Reading an Antibody Interface Residue by Residue: Variants Against a Clostridium CarD-Domain Protein

The target is the CarD C-terminal domain-containing protein from Clostridium, and the binder is an antibody Fv made of a VH and a VL chain.

Target sequence: MRKIISKGYMTSLINDMTNMETLWIDDEKTRNKQFKTMLKSGKCEDLIKLIFNKRYSKSISKKLNKADKEIIKEAERLLNEEFAVILNISPNEVNSYISSQIS

Starting Fv, each chain numbered sequentially from its first residue: VH: QVQLQQSGPELVRPGVSVKISCKGSGYTFTKYAIHWVKQSHAKSLEWIGVFFTNIDDINYNQKFKGRATMTVDKSSSTAYMELARLTSEDSAIYYCARGLTIRLLELTMAYWGQGTSVTVSS VL: DIVLTQSPASLAVSLGQRATISCRASESVDEDFFSWLNWFQQKPGQPPKLLISAGSKRASGVPARFIGSGSGTDFSLNIHPVEEDDTAMYFCQQIDNQPLTFGGGTKLEIK

In silico complex, binder last:
Amino acid sequence: MRKIISKGYMTSLINDMTNMETLWIDDEKTRNKQFKTMLKSGKCEDLIKLIFNKRYSKSISKKLNKADKEIIKEAERLLNEEFAVILNISPNEVNSYISSQIS
Amino acid sequence: QVQLQQSGPELVRPGVSVKISCKGSGYTFTKYAIHWVKQSHAKSLEWIGVFFTNIDDINYNQKFKGRATMTVDKSSSTAYMELARLTSEDSAIYYCARGLTIRLLELTMAYWGQGTSVTVSS
Amino acid sequence: DIVLTQSPASLAVSLGQRATISCRASESVDEDFFSWLNWFQQKPGQPPKLLISAGSKRASGVPARFIGSGSGTDFSLNIHPVEEDDTAMYFCQQIDNQPLTFGGGTKLEIK
């Protein structure tokens, strides 16, 4: 696991979230391999992109398989834990914080 | 800069079809989703569907599936919506609209055409 | 289908005062970090104009007096202070689930 990012960098990621590009990969094996690579990187950008693949697949009416959903769930957990440390709040408060900063 | 120019008003008889055009300019047409929306004279808004031009895929509102056909001509940057078997209930203004961003907010209809009035007369 | 119920159906507000328009969803439209709810303004003879995306984010060029708020199933659009140019129909829209659906609209008139 890499070092925790700075609060300044976290703030920049939050401000840029709606502009992050996500790529949908139709082939299940290729997508799962890419998702595993992104999760293993542990970079907050990659974790955010993984989470947003859930939204993007829904928007274009494509289905995530069980393996994809498990990787995305782990990405959500890791992102929330890191942001919670940076912000000195509980992990379950992170989504509300992010939402308040985007507005 | 971003502009969606729709075709002119249509007056048609019941039972025929109408095909409405929507020409996009001022942006890269093939990157952004195009939506179609119906607005009846009761001012209600109904989503007809979305064409995802970047992946050539379409999602229809089930209410319009089988009657509405959305197509795109990428070479002319023009989207089309054809509505078949028209009745008086189809008399409305029809809008095309472009998504706000390429990905996350592509379902947010940020740029709208001027609307195309369709009147179905007996 | 997610049903959006707007209230009131119409209101008249004195120049410079606050207008509050409510939108209630039949189920939560929250996902990830966003409320997937938009607000539109529509003046007579014009297409809808995007005011608010993602529950609270003002679209480009929209004045700060337009404030979207809320989460889950309960949302509001506040306009303060209202100006004469604000006479219009206002619609909420959810983009959380397809089919995308709109509220029934609220007519705002400035006295």
């Amino acid at each position: 696991m890499r070092k925790i990012i700075s609060k300044g960098y976290m703030t920049s990621l939050i401000n840029d979230m709606t502009n992050m590009e996500t790529l949908w990969i139709d082939d299940e094996k290729t997508r799962n391999k890419q998702f595993k690579t992104m999760l293993k990187s542990g970079k907050c950008e990659d974790l955010i992109k993984l989470i947003f693949n859930k939204r993007y697949s829904k928007s274009i009416s494509k289905k995530l398989n069980k393996a994809d959903k498990e990787i995305i769930k782990e990405a959500e957990r890791l992102l929330n834990e890191e942001f919670a440390v940076i912000l000195n709040i509980s992990p379950n408060e992170v989504n509300s914080y992010i939402s308040s900063q985007i507005s | 800069q971003v502009q969606l120019q729709q075709s002119g008003p249509e007056l048609v008889r019941p039972g025929v079809s109408v095909k409405i055009s929507c020409k996009g300019s001022g942006y890269t047409f093939t990157k952004y989703a195009i939506h179609w929306v119906k607005q009846s004279h009761a001012k209600s808004l109904e989503w007809i569907g979305v064409f995802f031009t970047n992946i050539d895929d379409i999602n229809y509102n089930q209410k319009f599936k089988g009657r509405a056909t959305m197509t795109v001509d990428k070479s002319s940057s023009t989207a089309y919506m054809e509505l078949a078997r028209l009745t008086s209930e189809d008399s409305a203004i029809y809008y095309c609209a472009r998504g706000l961003t390429i990905r996350l907010l592509e379902l947010t209809m940020a740029y709208w055409g001027q609307g195309t009035s369709v009147t179905v007369s007996s | 289908d997610i049903v959006l119920t707007q209230s009131p159906a119409s209101l008249a507000v004195s120049l410079g005062q606050r207008a509050t328009i409510s939108c209630r969803a039949s189920e939560s439209v929250d996902e990830d970090f966003f409320s997937w709810l938009n607000w539109f303004q529509q003046k007579p003879g014009q297409p809808p104009k995007l005011l608010i995306s993602a529950g609270s984010k003002r679209a480009s060029g929209v004045p700060a007096r337009f404030i979207g708020s809320g989460s889950g199933t309960d949302f509001s659009l506040n306009i303060h202070p209202v100006e004469e140019d604000d006479t219009a129909m206002y619609f909420c829209q959810q983009i959380d689930n397809q089919p995308l659906t709109f509220g029934g609209g609220t007519k705002l008139e400035i006295k």

Every structure and every outcome below is computed; the outcomes reflect how good an interface is predicted to be, and no experiment stands behind them.

1. The first variant carries D96Y in VL, in the third CDR of that chain, and is predicted to be neutral. In the starting design, VL Asp96 forms salt bridges with target Arg55 and Lys58, and its backbone hydrogen-bonds to both. Tyr96 keeps the backbone bonds but loses the salt bridges. Elsewhere, VL Ser56 gains a hydrogen bond to the backbone of target Ile102, while VL Lys57 loses one to target Thr18. The acid's charge therefore seems to matter less than its two salt bridges suggest. The starting design remains the best design so far.

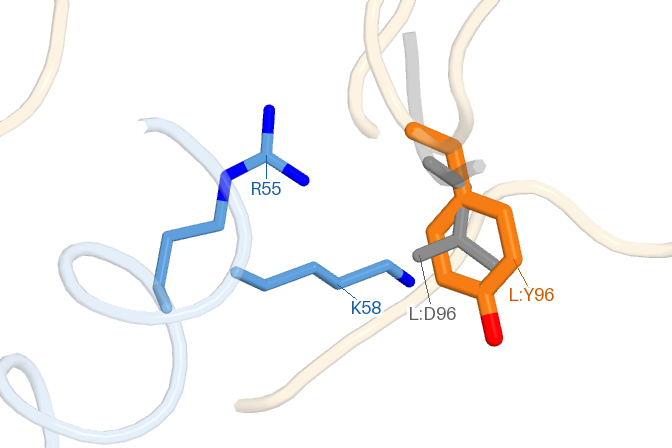
Close-up of D96Y in VL, with the old side chain gray, the new one orange, and the target's Arg55 and Lys58 blue. The close-ups each come from a single predicted structure, whose polar contacts are dashed; the text counts only contacts that most of the models share.

2. The next variant has L104R in VH, in CDR-H3, and is predicted to bind worse. VH Leu104 packs against target Thr18, Phe52 and Arg55. Arg104 gives up all three, and instead contacts target Tyr56 and hydrogen-bonds to it and to the backbone of target Thr22. VH Ile55 also loses its packing on target Ile60. A likely reason is that a charged side chain replaces a greasy one that had target Phe52 as a partner. The replacement is not kept.

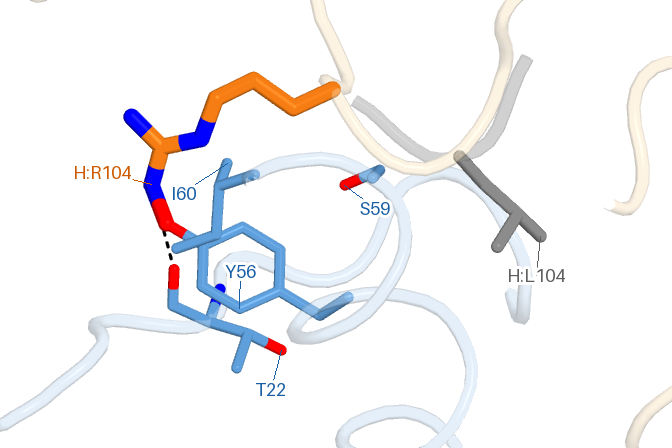
Close-up of L104R in VH, with the old binder laid onto the new pose and the target's Thr22, Tyr56, Ser59 and Ile60 drawn.

3. I95W in VL, again in CDR-L3, gives a variant whose predicted affinity is lower. The backbone of VL Ile95 hydrogen-bonds to target Arg55. Trp95 retains that bond and adds packing on the same arginine, while VH Glu106 loses its contact with target Tyr56. By contacts alone the exchange looks fairly even, so they do not explain the result well; the much larger side chain may simply be hard to accommodate. Ile95 stays.

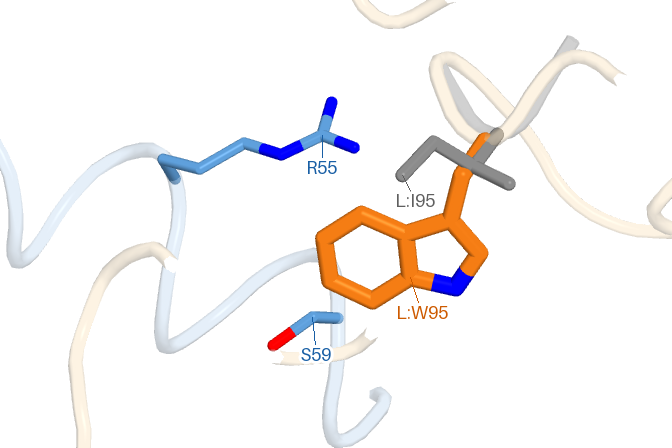
Close-up of I95W in VL, with the target's Arg55 and Ser59 drawn.

4. A variant with L104M in VH returns to the CDR-H3 position of the second trial and is predicted to be neutral. Met104 still packs on target Thr18 and Phe52, though no longer on Arg55. Nearby, VH Arg103 loses its hydrogen bond to the backbone of target Thr22 and its packing on target Tyr56. Methionine is close to leucine in size and is also nonpolar, which probably lets it stand in where arginine does not. The best design so far is unchanged.

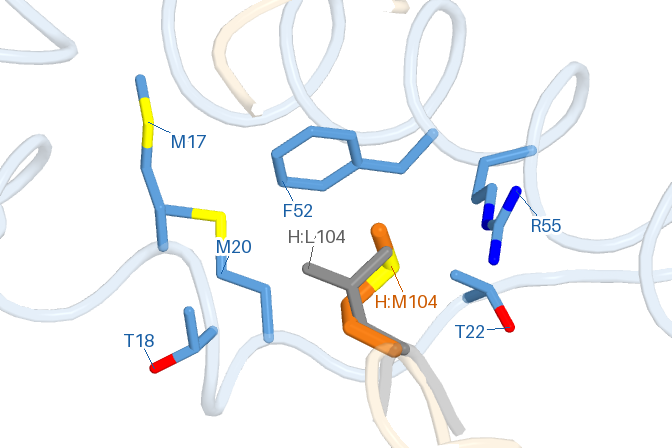
Close-up of L104M in VH, with the target's Met17, Thr18, Met20, Thr22, Phe52 and Arg55 drawn.

5. S56I in VL, in CDR-L2, is likewise predicted to be neutral. VL Ser56 makes only slight contact with target Ser103, the last residue of the target sequence. Ile56 packs against it more fully. A small polar serine probably offers little for a greasy side chain to gain from. Ser56 is retained.

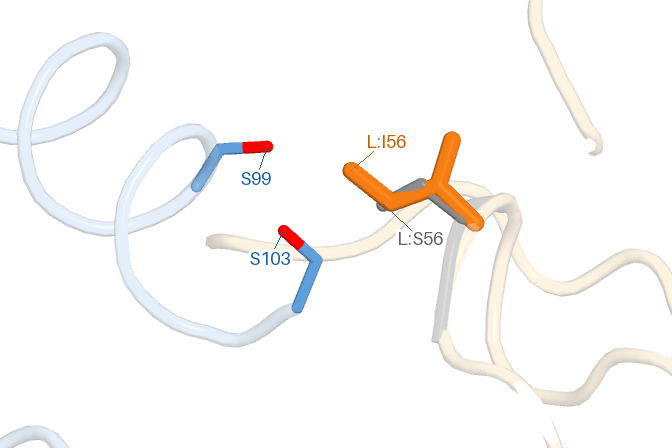
Close-up of S56I in VL, with the target's Ser99 and Ser103 drawn.

6. With D32H in VL, in CDR-L1, the variant is predicted to bind about as well as the best design so far. VL Asp32 packs on target Ile51 and forms a salt bridge with target Lys54, but it also lies close to target Glu76, which carries the same negative charge. His32 keeps the packing, loses the salt bridge and hydrogen-bonds to Glu76. One attraction is lost and one repulsion relieved, which may be why the two balance. Asp32 stays in place.

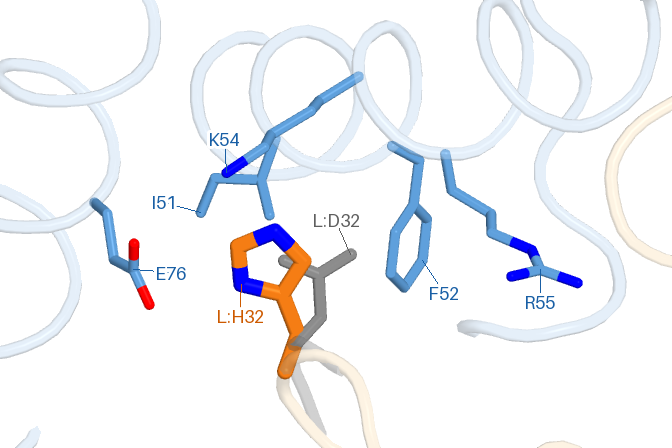
Close-up of D32H in VL, with the target's Ile51, Phe52, Lys54, Arg55 and Glu76 drawn.

7. This variant combines I55Y in VH, in CDR-H2, with Q98D in VL, in CDR-L3, and is predicted to be strongly deleterious. Beforehand, VH Ile55 packs on target Ile60, and the side chain of VL Gln98 hydrogen-bonds to the backbone of target Ser59. Afterward, the model cannot place either new residue with confidence, so there are no reliable new contacts to read. The replacements were made together, and the loss cannot be assigned to one of them. Neither is kept.

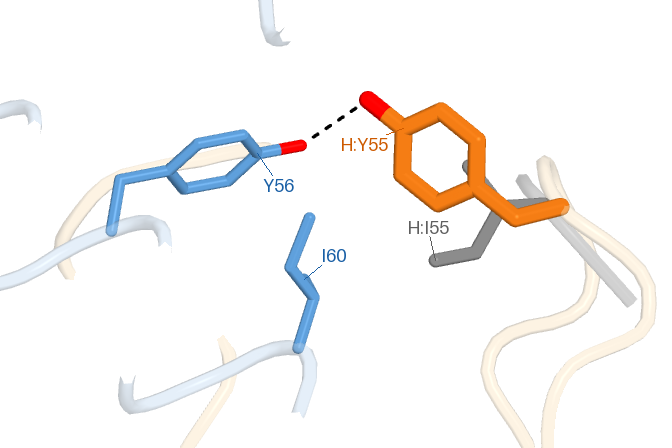
Close-up of I55Y in VH, with the target's Tyr56 and Ile60 drawn.

8. L107K in VH, near the middle of CDR-H3, yields a variant that is predicted to bind worse. VH Leu107 packs on target Ser59. Lys107 does so too and adds a hydrogen bond, and neighboring VH Glu106 also gains a hydrogen bond to Ser59. Against this, VH Leu104 loses its packing on target Arg55. More hydrogen bonds do not bring a better prediction here, perhaps because the position favors a greasy side chain over a charged one. Leu107 remains.

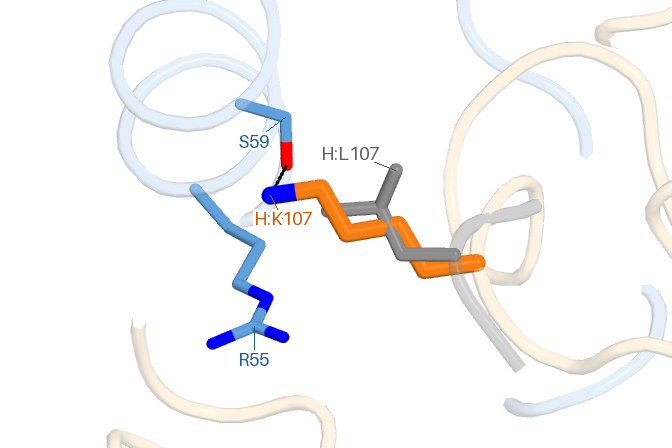
Close-up of L107K in VH, with the target's Arg55 and Ser59 drawn.

9. D96N in VL revisits the CDR-L3 position of the first trial, and this variant is predicted to be beneficial. Asn96 loses the salt bridges of Asp96, but its side chain hydrogen-bonds to target Arg55 and its backbone still bonds to target Lys58. VH Asn54 gains a hydrogen bond to target Tyr56, while VH Arg103 loses its packing there. Asparagine is polar without being charged, and that may suit this spot better than either a full charge or a bulky aromatic ring. D96N is carried forward in the new best design so far.

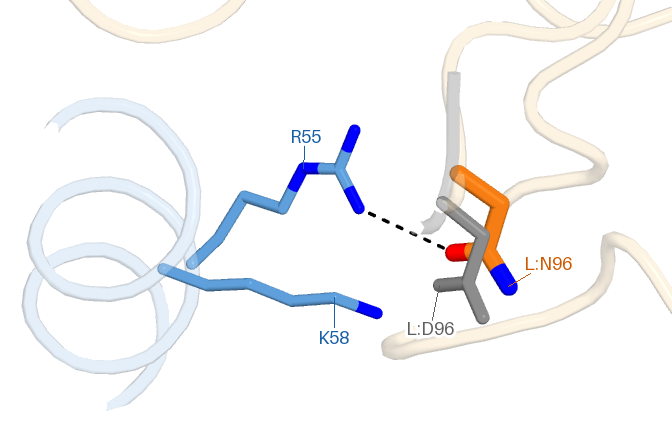
Close-up of D96N in VL, with the target's Arg55 and Lys58 drawn.

10. Two CDR-H3 replacements in VH, R103K and E106R, come together in a variant whose predicted affinity is lower. VH Arg103 packs on target Glu21; Lys103 forms a salt bridge with it and also packs on target Asn19 and Met20. VH Glu106 packs on target Tyr56, whereas Arg106 hydrogen-bonds to Asn19 instead. VH Leu107 loses its contact with target Ser59. Arg106 adds positive charge opposite a target surface already rich in lysine and arginine, a possible cause, but the pair is not separated. Both are dropped.

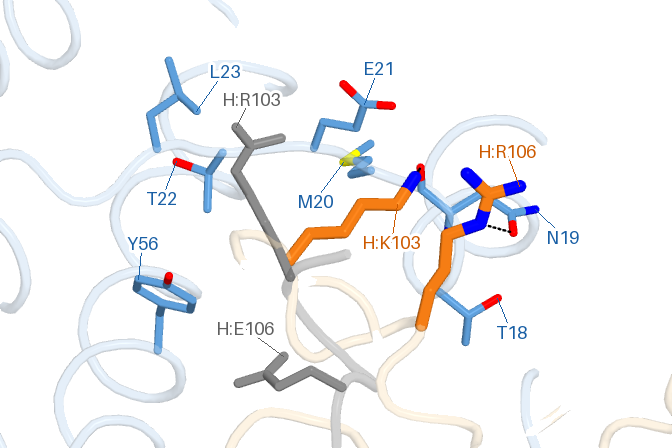
Close-up of R103K and E106R in VH, with the target's Thr18, Asn19, Met20, Glu21, Thr22, Leu23 and Tyr56 drawn.

11. R103E and L105F, both in CDR-H3 of VH, make up a variant that is predicted to bind better. VH Arg103 packs on target Glu21. Glu103 leaves that residue and hydrogen-bonds to both the side chain and the backbone of target Thr22, while packing on Thr22 and Tyr56. Phe105 packs on target Thr18, as VH Leu105 does before it, and VL Phe33 gains a contact with target Leu79. The new hydrogen bonds make Glu103 a plausible contributor, but the two replacements are not tested apart. Both are carried forward.

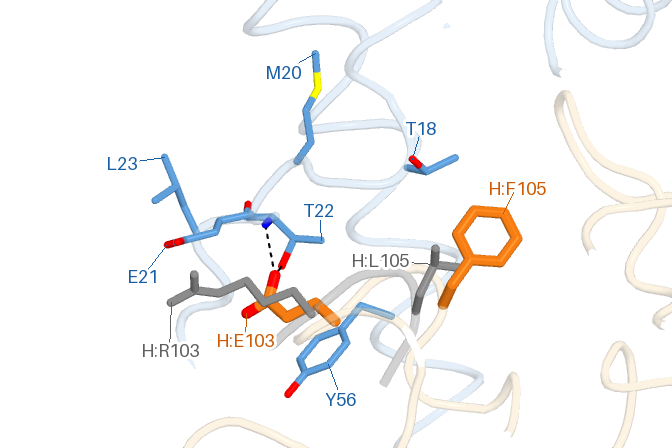
Close-up of R103E and L105F in VH, with the target's Thr18, Met20, Glu21, Thr22, Leu23 and Tyr56 drawn.

12. F105H in VH changes one of those CDR-H3 residues again, and the variant is predicted to be deleterious. Phe105 and His105 both pack on target Thr18, so the listed contacts do not tell them apart. Histidine is also aromatic but more polar, which may cost something here. Phe105 is kept.

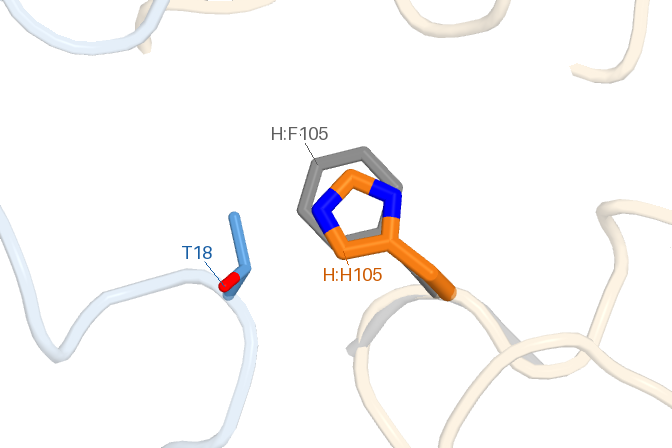
Close-up of F105H in VH, with the target's Thr18 drawn.

13. K57R in VL, in CDR-L2, is predicted to be neutral. VL Lys57 has only light contact with target Ile102 and Ser103. Arg57 reaches more, with a hydrogen bond to target Thr18 and packing on Thr18 and Ser103. Both side chains are long and positively charged, so the replacement changes little in kind. Lys57 stays.

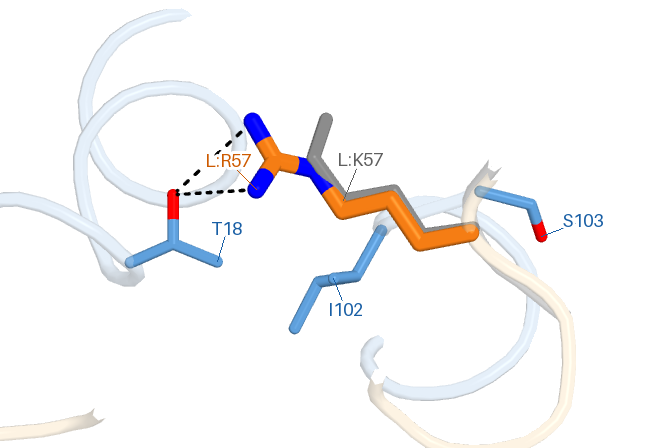
Close-up of K57R in VL, with the target's Thr18, Ile102 and Ser103 drawn.

14. For N59L in VH, in CDR-H2, no real change in affinity is predicted. The side chain of VH Asn59 hydrogen-bonds to target Ser61 and to the backbone of target Ser59. Leu59 loses both bonds and packs on target Ile60 and Ser61, and VH Asn54 loses its hydrogen bond to target Tyr56. Greasy contact with Ile60 may make up for the lost polar contacts. The best design so far keeps Asn59.

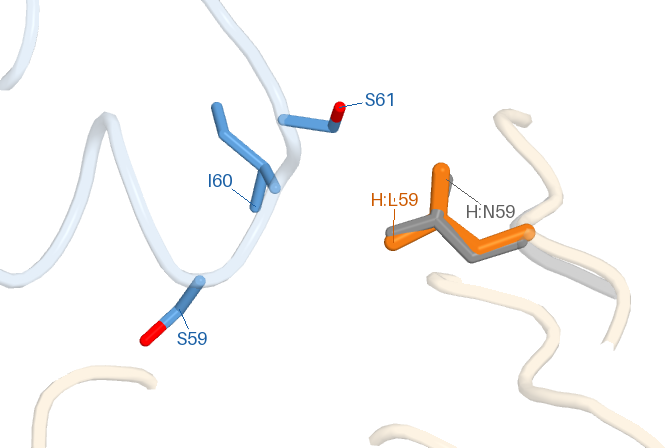
Close-up of N59L in VH, with the target's Ser59, Ile60 and Ser61 drawn.

15. L107V in VH, at the CDR-H3 position of the eighth trial, gives a variant that is predicted to bind worse. VH Leu107 packs on target Ser59, but the shorter Val107 only grazes it. VH Glu103 gains a hydrogen bond to the backbone of target Leu23, and VL Glu31 packs on target Lys58, yet neither gain rescues the prediction. Valine is greasy but smaller, so size as well as greasiness seems to count here. Leu107 is retained.

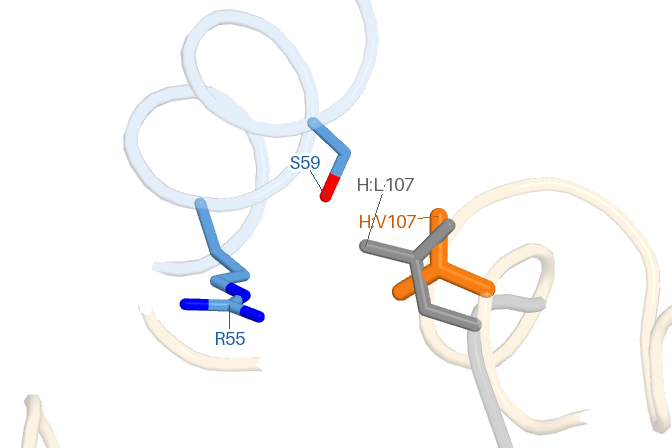
Close-up of L107V in VH, with the target's Arg55 and Ser59 drawn.

16. E106P in VH, also in CDR-H3, produces a variant that is predicted to be beneficial. VH Glu106 packs on target Tyr56, whereas Pro106 has only a light touch on target Ser59. VH Leu104 loses its packing on target Arg55, VL Lys57 gains packing on target Thr18, and VH Glu103 gains a hydrogen bond to the backbone of target Leu23. That last gain also appears with L107V, which fares worse, so it cannot be the whole story, and the contacts leave the improvement largely unexplained. E106P is carried forward.

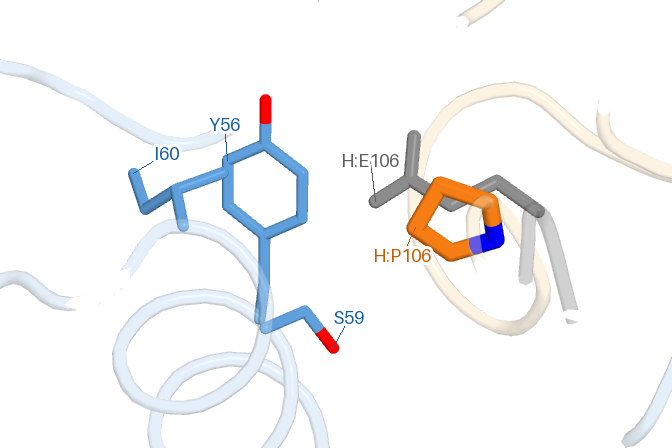
Close-up of E106P in VH, with the target's Tyr56, Ser59 and Ile60 drawn.

This last variant is the best design overall. It combines D96N in VL with R103E, L105F and E106P in VH, and is predicted to bind far better than the starting design.

Final Fv: VH: QVQLQQSGPELVRPGVSVKISCKGSGYTFTKYAIHWVKQSHAKSLEWIGVFFTNIDDINYNQKFKGRATMTVDKSSSTAYMELARLTSEDSAIYYCARGLTIELFPLTMAYWGQGTSVTVSS VL: DIVLTQSPASLAVSLGQRATISCRASESVDEDFFSWLNWFQQKPGQPPKLLISAGSKRASGVPARFIGSGSGTDFSLNIHPVEEDDTAMYFCQQINNQPLTFGGGTKLEIK

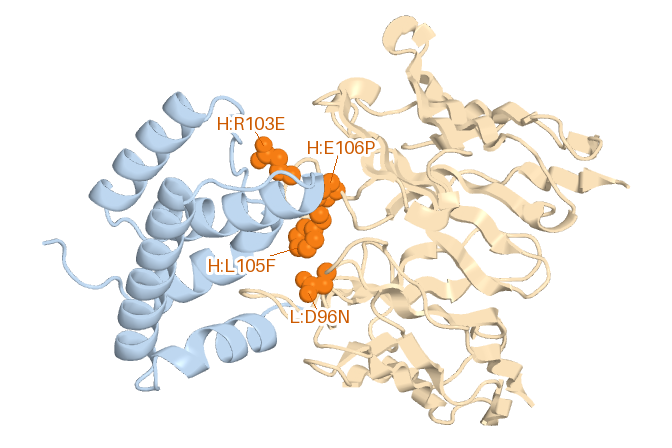
The whole final complex, with the target pale blue, the binder pale orange, and the side chains that differ from the start shown as orange spheres.

What this target wants from a binder

The predictions favor greasy side chains at the center of the interface. VL Phe33 sits among target Met17, Ile51, Phe52, Leu79, Asn95 and Ile98, and VL Phe34 packs on Thr18, Phe52 and Ile102. Neither is varied here, so their importance is read from contacts alone. In CDR-H3, position 104 accepts leucine or methionine but not arginine. Position 107 favors leucine over both lysine and the smaller valine, and position 105 favors phenylalanine over histidine.

Around that core, polar groups need to match their neighbors. Target Lys54, Arg55 and Lys58 form a basic patch, met by VL Glu31 and Asp32, yet more negative charge is not always better: at VL position 96, asparagine is favored over aspartate and tyrosine. At VH position 103, glutamate hydrogen-bonds to the backbone of target Thr22, Leu23 and Trp24 in the final model, though its benefit is never separated from that of Phe105. At VH position 106, proline is favored over glutamate, for reasons the contacts do not show.

Some positions are forgiving: VL 32, 56 and 57 and VH 59 each take the one replacement tried without a predicted change. The predictions advise against tryptophan at VL position 95, and against changing VH Ile55 and VL Gln98 together as tyrosine and aspartate. Arginine at VH position 106 is also suspect, though it is tried only alongside R103K. The broader lesson is that counting contacts is not enough, since several variants gain hydrogen bonds and are still predicted to bind worse.